The target is a DpnII-like domain of a type II restriction endonuclease, an enzyme family that cuts DNA at specific sequences. The binder is a nanobody of 125 residues. Residues are numbered sequentially along each chain as shown here.

Target sequence: MSSVNEKQKVIAIETNFYRGTGSKPQEIVNSYIQRQNELKRCNIDFIWITDGFGWKKQKNQMNFAFERLDYILNISFIKRGLLEDIILSIFY
Starting nanobody: QVQLQESGGGLVQAGGSLRLSCAASGRTSIINATGWFRQAPGKEREFVAAIDWFGGYTKYVDSVKGRFTISRDNSKNTVYLEMNSLKPEDTAVYYCGASLFVGARIIYASSYAYWGQGTQVTVSS

A model of the two together, with the target as the first chain:
């Protein structure tokens, strides 16, 4: 048995871009909430990376997501090369 | 990388108003949300309100809904907490924090990577 307690962290990342068309954003958010709940039973954290572009157009759906999904990141952080830093800040 | 400075605290009579400010400097492009927390003597830091920096989604603890308003001035990297109808139980040191993400966990202090030094709010009866 190791004398050091090590913590392994498994993170599931989903990248879907919300474009604000039709009923698709609501279905996507609902499916991610279910996915997050399933992953929590396995002690796996879930991150949704989104473009944020349609947040003002679909405010009710995004507010619903912000209240129920643990971690939501704007895609602009990936474009700026910040994703690794953000993950380390959150989990390590 | 990010520095936060609170201001606007003070002594006020019950029923009065204060406006707190949280000014961010440094690498502010990484900030996704600002949260206000408060800590009374002998208690743990508790969530008050938060605002995201993109869509402007806000969240409040129930005890302050309708009395406190959180807002953001994008041009100044500053978040405000307008506190109206203040009560003695609102007395605490108020801290602002900066989070690198948004979502349901912004109600927890552990979600915030950067903190200011706090500003005292005292509400007399």
């Amino acid at each position: 048995m190791s004398s050091v307690n090590e913590k392994q962290k498994v993170i599931a990342i989903e990248t879907n871009f919300y474009r604000g068309t039709g009923s698709k954003p609501q279905e996507i958010v609902n499916s991610y909430i279910q996915r997050q709940n399933e992953l929590k039973r396995c002690n796996i954290d879930f991150i949704w990376i989104t473009d944020g572009f349609g947040w003002k157009k679909q405010k009710n759906q995004m507010n619903f997501a912000f209240e129920r999904l643990d971690y939501i990141l704007n895609i602009s952080f990936i474009k700026r090369g910040l994703l690794e830093d953000i993950i380390l800040s959150i989990f390590y | 990388q990010v520095q936060l400075q609170e201001s606007g605290g003070g002594l006020v009579q019950a029923g009065g108003s204060l406006r707190l400010s949280c000014a961010a400097s440094g690498r502010t492009s990484i900030i996704n949300a600002t949260g206000w927390f408060r800590q009374a003597p002998g208690k743990e830091r508790e969530f008050v309100a938060a605002i995201d920096w993109f869509g402007g989604y806000t969240k409040y603890v129930d005890s302050v809904k309708g009395r406190f308003t959180i807002s953001r001035d994008n041009s100044k990297n500053t978040v405000y907490l307008e506190m109206n109808s203040l009560k003695p139980e609102d007395t605490a040191v108020y801290y602002c924090g900066a989070s690198l993400f948004v979502g349901a966990r912004i109600i927890y202090a552990s979600s915030y990577a950067y903190w200011g030094q706090g500003t005292q709010v005292t509400v007399s009866s």

The starting design sits across a helix, a strand and the loops beside them, using all three of its binding loops. In CDR1, binder Ile30 rests on target Leu82. In CDR2, binder Phe54 meets target Trp55, Asn74 and Phe77, while binder Tyr57 lies on target Asn63, Phe66 and Glu67. CDR3 contributes most: binder Leu100 and Phe101 reach apolar target residues, and the backbones of binder Val102 and Ala104 hydrogen-bond to the target's backbone. All the structures and binding effects described here are the output of a structure prediction model; none has been measured in a laboratory, and whether any design really binds is unknown.

Each round tests mutations on the best design so far, the incumbent. Try to guess each outcome before reading the answer.

The first round puts tryptophan in place of Ile30, tyrosine in place of Phe101 and phenylalanine in place of Gly103. Binder Ile30 touches target Leu82, Phe101 lies against target Tyr71, Leu73 and Ile90, and Gly103 skims target Phe66 to Ile72. Do larger or more polar rings help?

Prediction: the trio comes out far behind, and the incumbent stays. The model finds no trustworthy placement, so there are no new contacts to read. One inference is that extra bulk at Gly103 is hard to fit, but the three mutations cannot be separated.

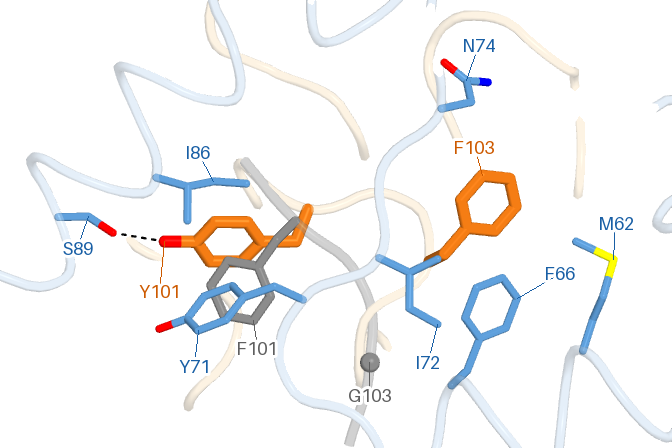
Tyrosine in place of Phe101 and phenylalanine in place of Gly103, near target Phe66, Tyr71 and Ile86, with old side chains gray, new ones orange and target residues blue. Only one of the repeated predictions is pictured each time, with dashes for its possible hydrogen bonds; the text follows the consensus of the predictions, so the two can differ.

Next come alanine in place of Gly55, phenylalanine in place of Tyr57 and proline in place of Val102. Binder Gly55 grazes target Trp55, Tyr57 hydrogen-bonds to target Glu67, and Val102 touches target Phe66 and Ile72 while pairing with Ile72 through its backbone. Can the loops take this?

Prediction: a large loss, with the incumbent unchanged. No reliable pose emerges. Proline has no backbone N–H to offer, so it may disturb the pairing with target Ile72, though its partners could also contribute.

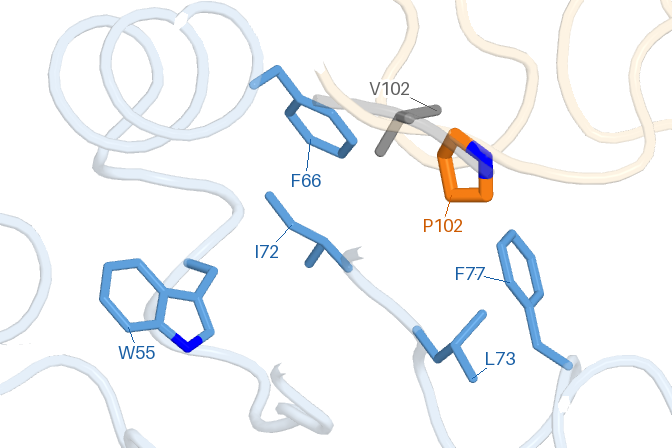
Proline in place of Val102, with target Trp55, Phe66 and Ile72 among the residues drawn.

What if isoleucine takes the place of Leu100, serine of Gly103 and glycine of Ala113? Binder Leu100 sits on target Ile86, Gly103 skims the strand and nearby loop, and Ala113 lightly meets target Ser89.

Prediction: this set strongly underperforms in silico, and the incumbent holds. The pose is again unreliable. All three changes are small, and without contacts to compare, the cause stays open.

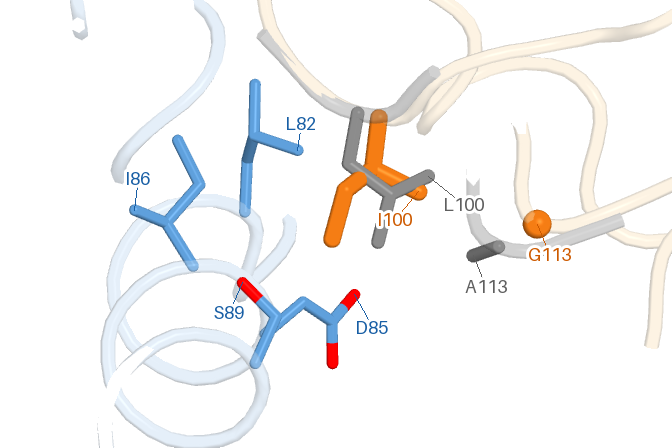
Isoleucine in place of Leu100 and glycine in place of Ala113, beside target Leu82, Ile86 and Ser89.

Now lysine replaces Ser29, and glycine replaces Ala104. Binder Ser29 only grazes target Phe77; Ala104 pairs by backbone with target Phe66 and Leu69 and rests on target Arg68. Does the small methyl group matter?

Prediction: the pair is expected to destabilize the complex, and the incumbent remains. Gly104 keeps both backbone hydrogen bonds but loses Arg68, and binder Phe54 loses target Phe77. Glycine's missing side chain plausibly explains the first loss; lysine's share is unclear.

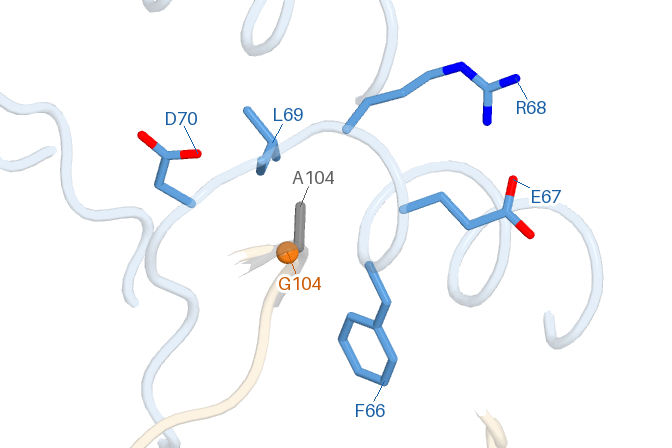
Glycine in place of Ala104, near target Phe66, Arg68 and Leu69.

The following round places leucine in place of Gly55 and phenylalanine in place of Tyr57. Binder Gly55 grazes target Trp55, and Tyr57 touches target Asn63, Phe66 and Glu67, with a hydrogen bond to Glu67. Is greasy contact a fair trade for that bond?

Prediction: about even, so the mutations are not carried forward. Leu55 now reaches target Lys56 and Met62, while Phe57 gains Lys59 and Met62 but gives up Glu67. Added apolar contact may roughly offset the lost hydrogen bond.

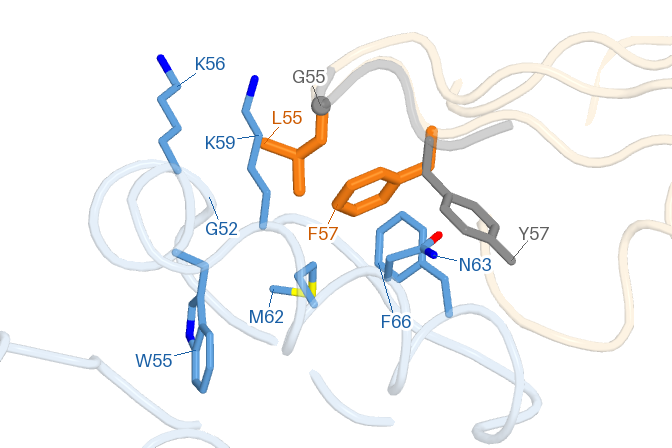
Leucine in place of Gly55 and phenylalanine in place of Tyr57, around target Lys56, Met62 and Phe66.

A single mutation follows: asparagine in place of Phe101, the binder ring that lies on target Tyr71, Leu73 and Ile90. Can a small polar group stand in?

Prediction: it falls far behind, and the incumbent is kept. The model loses confidence in the pose. A polar side chain is probably a poor substitute for an aromatic ring among these largely apolar neighbours.

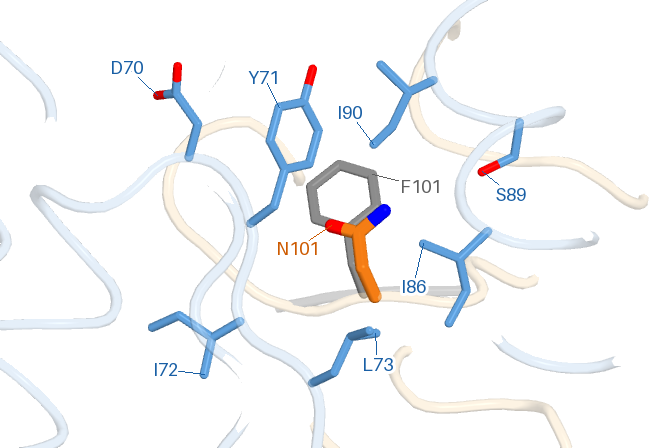
Asparagine in place of Phe101, facing target Tyr71, Leu73 and Ile90.

Another lone mutation puts methionine in place of Gly103, which skims target Phe66, Leu69, Asp70 and Ile72. Would a flexible, greasy chain add contact?

Prediction: a large predicted loss, and no change of incumbent. No dependable placement survives. With nothing else altered, the loss belongs to this residue, and the likeliest reason is that there is too little room for a side chain.

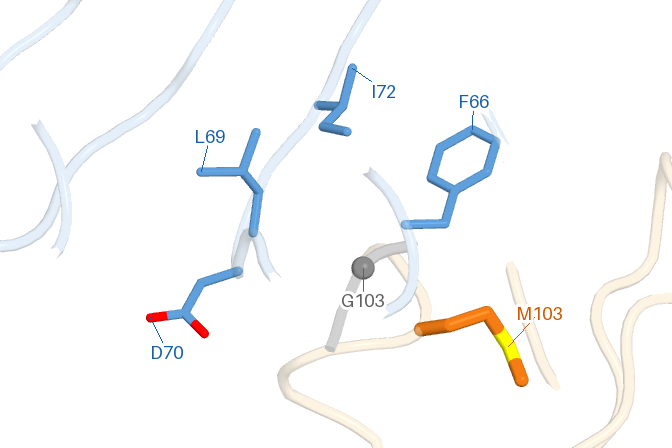
Methionine in place of Gly103, next to target Phe66, Leu69, Asp70 and Ile72.

Consider phenylalanine in place of Arg27, lysine in place of Tyr57 and valine in place of Leu100. Binder Arg27 grazes target Leu82 and Asp85, Tyr57 lies on target Asn63, Phe66 and Glu67, and Leu100 sits on target Ile86. Could lysine's charge pay off near Glu67?

Prediction: the set is expected to destabilize the complex strongly, so the incumbent stays. No confident arrangement shows whether lysine meets Glu67. Losing the aromatic ring beside Phe66 may hurt, but the mutations came together.

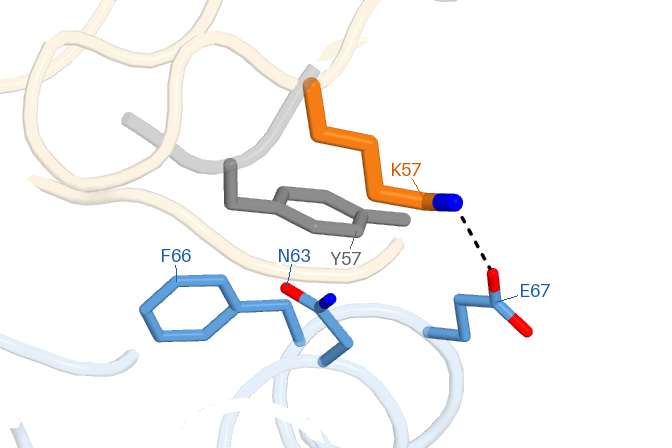
Lysine in place of Tyr57, beside target Asn63, Phe66 and Glu67.

Here leucine replaces Ile30, aspartate replaces Asn32 and isoleucine replaces Val102. Binder Ile30 touches target Leu82, Asn32 grazes target Asn74, and Val102 sits on target Phe66 and Ile72 with its backbone pairing. Do such close relatives shift the balance?

Prediction: no clear difference, and the incumbent is retained. Leu30 and Ile102 keep their contacts, Asp32 moves onto target Phe77, and binder Ser29 gains a hydrogen bond to target Arg80. Binder Tyr57 loses its bond to Glu67, so gains and losses may cancel.

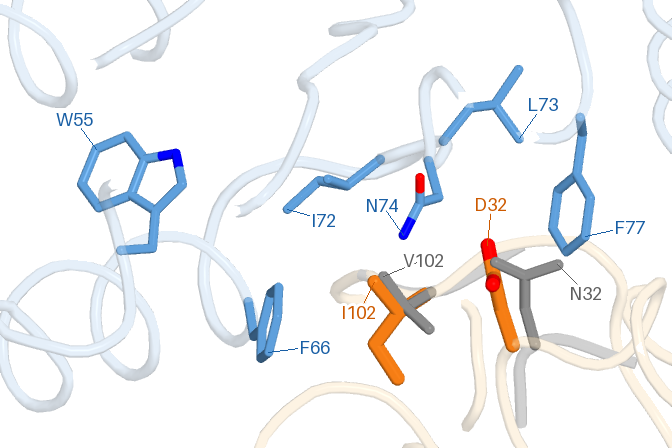
Isoleucine in place of Val102 and aspartate in place of Asn32, near target Phe66, Ile72 and Phe77.

The same region is tested with glutamine in place of Asn32, methionine in place of Tyr57 and leucine in place of Val102. The old residues graze target Asn74, lie on target Asn63, Phe66 and Glu67, and cover target Phe66 and Ile72, respectively. Is this mix better?

Prediction: it outperforms in silico, and all three mutations join the incumbent. Gln32 rests on target Leu73 and Asn74, its side chain hydrogen-bonding to Asn74's backbone. Met57 touches target Met62, Asn63 and Phe66, and Leu102 adds Trp55. Longer side chains probably give more reach, though no single one can take the credit.

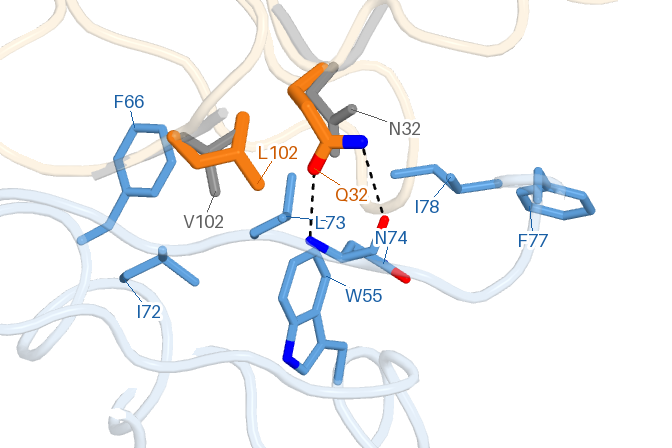
Leucine in place of Val102 and glutamine in place of Asn32, with target Trp55, Ile72 and Asn74 among those drawn.

Building on that design, methionine goes in place of Arg27 and leucine in place of Trp53. Binder Arg27 rests on target Leu82; Trp53 makes no steady contact with the target. Is swapping a charge and a large ring for two flexible, apolar chains wise?

Prediction: a predicted gain, and both mutations are kept. Met27 stays on Leu82, while Leu53 now meets target Trp55 and Phe77. Apolar side chains suit these apolar neighbours, but the pair's effects are not separated.

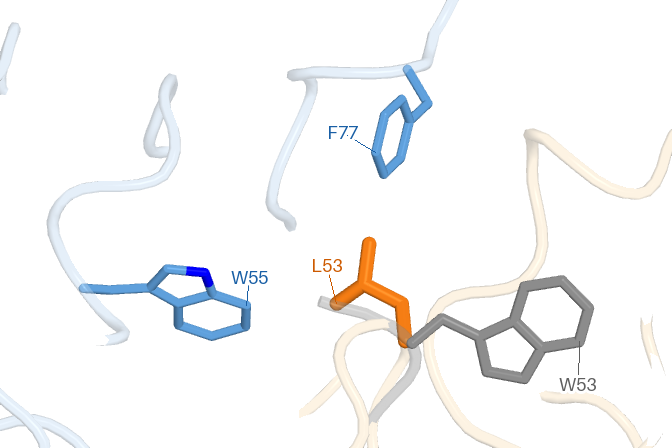
Leucine in place of Trp53, against target Trp55 and Phe77.

Phenylalanine in place of Ile30, valine in place of Leu53 and isoleucine in place of Arg105 come next. Binder Ile30 now touches target Ile86, Leu53 covers target Trp55 and Phe77, and Arg105 lies on target Asp70 and Tyr71. Which way does it go?

Prediction: far behind the incumbent, which stands. Phe30 reaches target Leu82 as well as Ile86, and Ile105 keeps its neighbours and adds a backbone hydrogen bond to Asp70. Val53, however, loses steady contact, perhaps because it is shorter than leucine. That may be only part of the story.

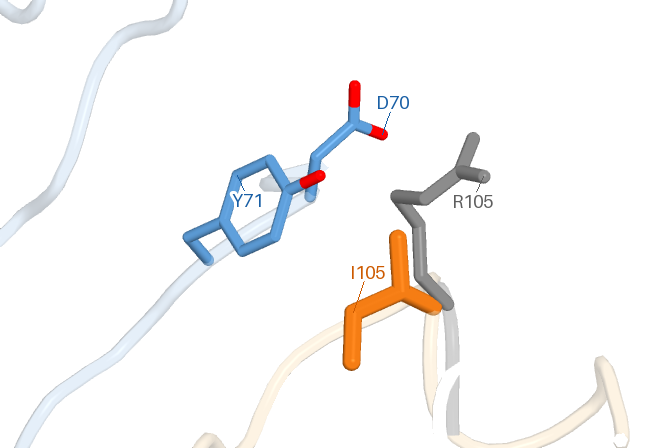
Isoleucine in place of Arg105, beside target Asp70 and Tyr71.

Now phenylalanine takes the place of Leu53, proline of Leu102 and leucine of Gly103. Binder Leu53 covers target Trp55 and Phe77; Leu102 touches target Trp55, Phe66 and Ile72 and pairs with Ile72; Gly103 skims the same stretch. Does CDR3 tolerate it?

Prediction: the combination strongly underperforms in silico, leaving the incumbent in place. No reliable pose results. Proline's missing N–H is one plausible cause, bulk at Gly103 another.

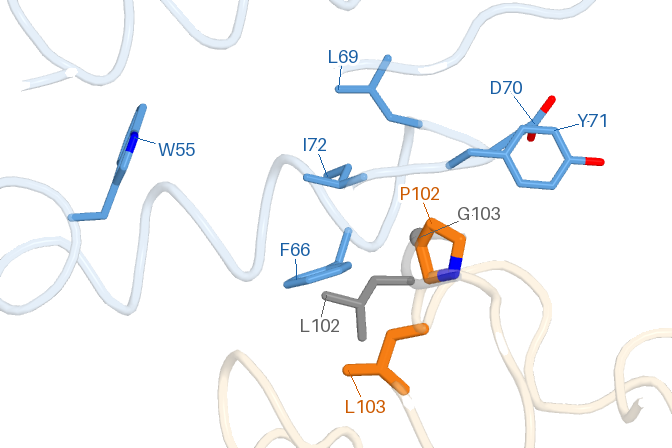
Proline in place of Leu102 and leucine in place of Gly103, near target Phe66, Leu69 and Ile72.

Asparagine in place of Asp52 is paired with phenylalanine in place of Gly103. Binder Asp52 grazes target Trp55 and Phe66, and Gly103 skims target Phe66, Leu69, Asp70 and Ile72. Does removing a charge make room for a ring?

Prediction: a heavy predicted loss, with the incumbent untouched. The model cannot place the complex with confidence. The large ring at Gly103 is the likelier problem, though asparagine's effect is not isolated.

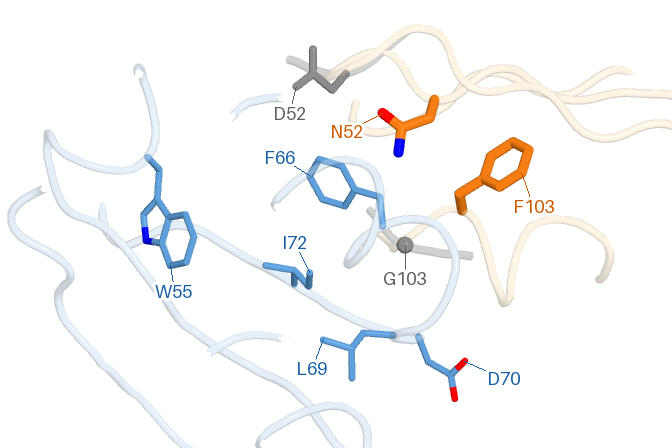
Phenylalanine in place of Gly103 and asparagine in place of Asp52, around target Trp55, Phe66 and Asp70.

What happens with isoleucine in place of Leu100 and phenylalanine in place of Leu102? Binder Leu100 now sits on target Ile90, while Leu102 touches target Trp55, Phe66 and Ile72 and pairs with Ile72.

Prediction: the pair comes out behind, and the incumbent remains. Ile100 actually touches more, meeting target Ile86, Ser89 and Ile90. Phe102 keeps Trp55, Phe66 and the backbone bond but loses side-chain contact with Ile72, so the ring may fit that spot less well.

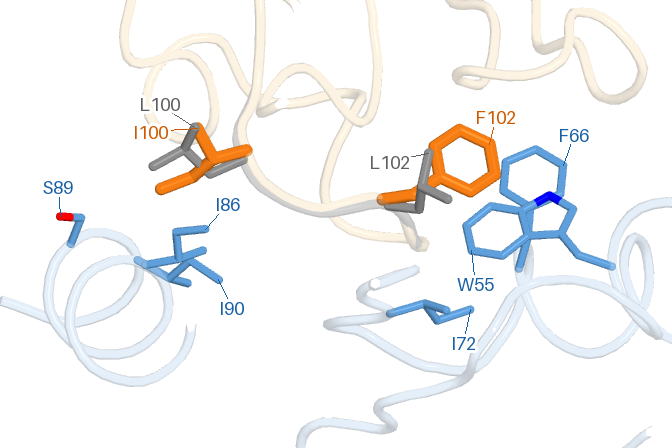
Phenylalanine in place of Leu102 and isoleucine in place of Leu100, near target Trp55, Ile72 and Ile90.

Leucine in place of Met27 accompanies glycine in place of Leu102. Binder Met27 rests on target Leu82, and Leu102 covers target Trp55, Phe66 and Ile72. Is the backbone bond at 102 enough by itself?

Prediction: the complex is expected to be much less stable, and the incumbent survives. Leu27 still meets Leu82, and Gly102 keeps its backbone bond to Ile72, but its side-chain contacts vanish. That lost apolar surface is a likely contributor.

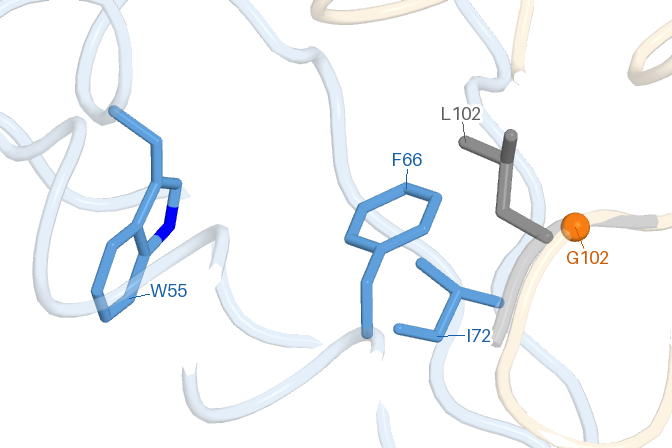
Glycine in place of Leu102, facing target Trp55, Phe66 and Ile72.

This round brings aspartate in place of Ser29, arginine in place of Gly56 and asparagine in place of Arg105. Binder Ser29 touches target Phe77, Gly56 grazes target Lys59, and Arg105 lies on target Asp70 and Tyr71. Do new polar groups find partners?

Prediction: they do, yet the design falls far behind and the incumbent stays. Asp29 forms a salt bridge with target Arg80, Arg56 hydrogen-bonds to target Asn60, and Asn105 bonds to Asp70's backbone. The whole pose shifts, however, and these contacts do not explain the loss.

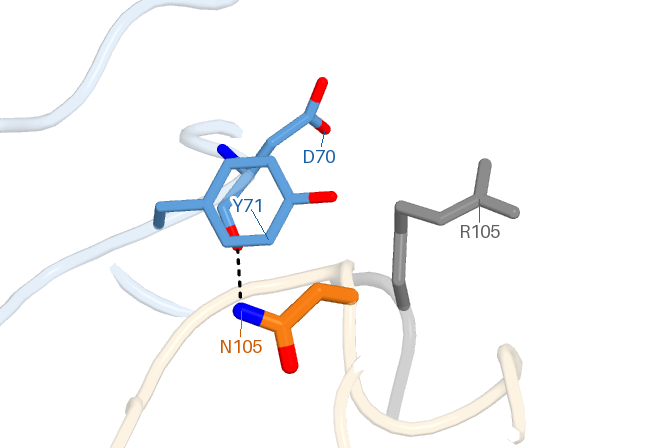
Asparagine in place of Arg105, next to target Asp70 and Tyr71.

Methionine in place of Ile30 and tyrosine in place of Lys59 are tried together. Binder Ile30 sits on target Ile86; Lys59 grazes target Phe66 and Glu67. Does a ring near Phe66 help?

Prediction: a predicted loss, and the incumbent is kept. Met30 holds on to Ile86 and Tyr59 gains Phe66, but binder Phe54 loses target Lys56 and binder Leu100 loses target Ile90. Why those contacts slip is not clear.

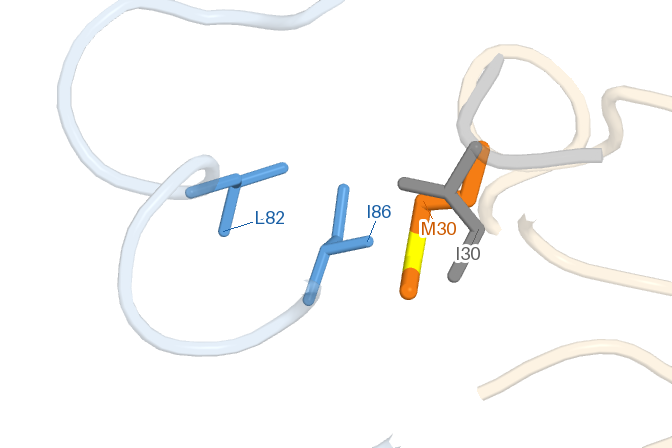
Methionine in place of Ile30, beside target Leu82 and Ile86.

Finally, aspartate goes in place of Gly56, which grazes target Lys59. Does a negative charge belong here?

Prediction: the mutation comes out ahead and is carried forward. The side chain of Asp56 hydrogen-bonds to the backbone of target Trp55 and rests on target Lys56, whose positive charge probably suits it. Binder Phe54 trades Lys56 for target Gly54.

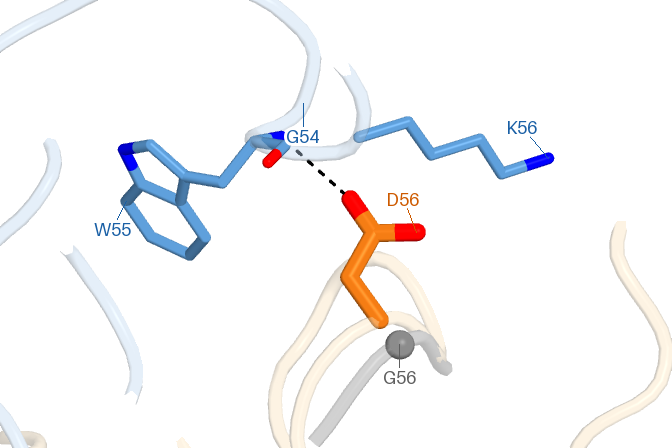
Aspartate in place of Gly56, near target Gly54, Trp55 and Lys56.

This last design is the overall best, far ahead of the starting design in the prediction, with a confidently modelled interface. It carries Met27, Gln32, Leu53, Asp56, Met57 and Leu102.

Final nanobody: QVQLQESGGGLVQAGGSLRLSCAASGMTSIIQATGWFRQAPGKEREFVAAIDLFGDMTKYVDSVKGRFTISRDNSKNTVYLEMNSLKPEDTAVYYCGASLFLGARIIYASSYAYWGQGTQVTVSS

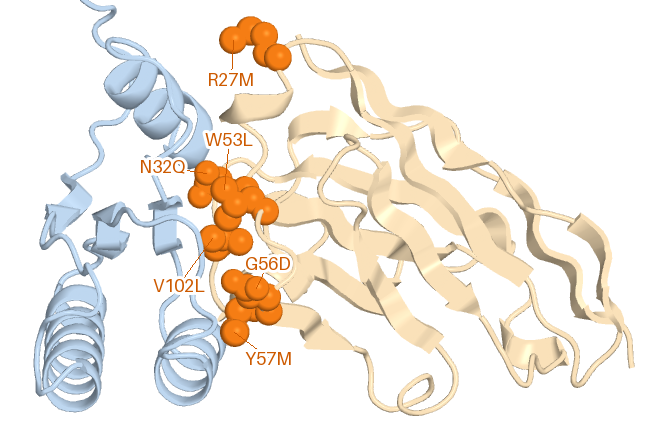
The whole final complex, target pale blue and binder pale orange, with the side chains that differ from the start as orange spheres.

What does this target want from a binder? The predictions favor a CDR3 whose backbone pairs with target Ile72, Phe66 and Leu69, with apolar side chains alongside. Phe101 should stay aromatic and apolar, since asparagine alone costs a great deal. Position 102 favors leucine; isoleucine holds even in company, while glycine, phenylalanine and proline appear only in losing sets. Gly103 is best left alone: methionine alone fails badly, and every other replacement there sits in a failed set.

In CDR2, position 53 favors leucine over valine or phenylalanine, and position 57 favors a long apolar side chain such as methionine, with lysine seen only in a heavy loss. Position 56 is the clearest gain: aspartate, tested alone, suits the stretch around target Trp55 and Lys56, whereas arginine was part of a failed set. In CDR1, glutamine at 32 and methionine at 27 belong to winning sets, and Ile30 has no replacement that comes out ahead. Most of these lessons rest on mutations made together, so they are leads to test one at a time.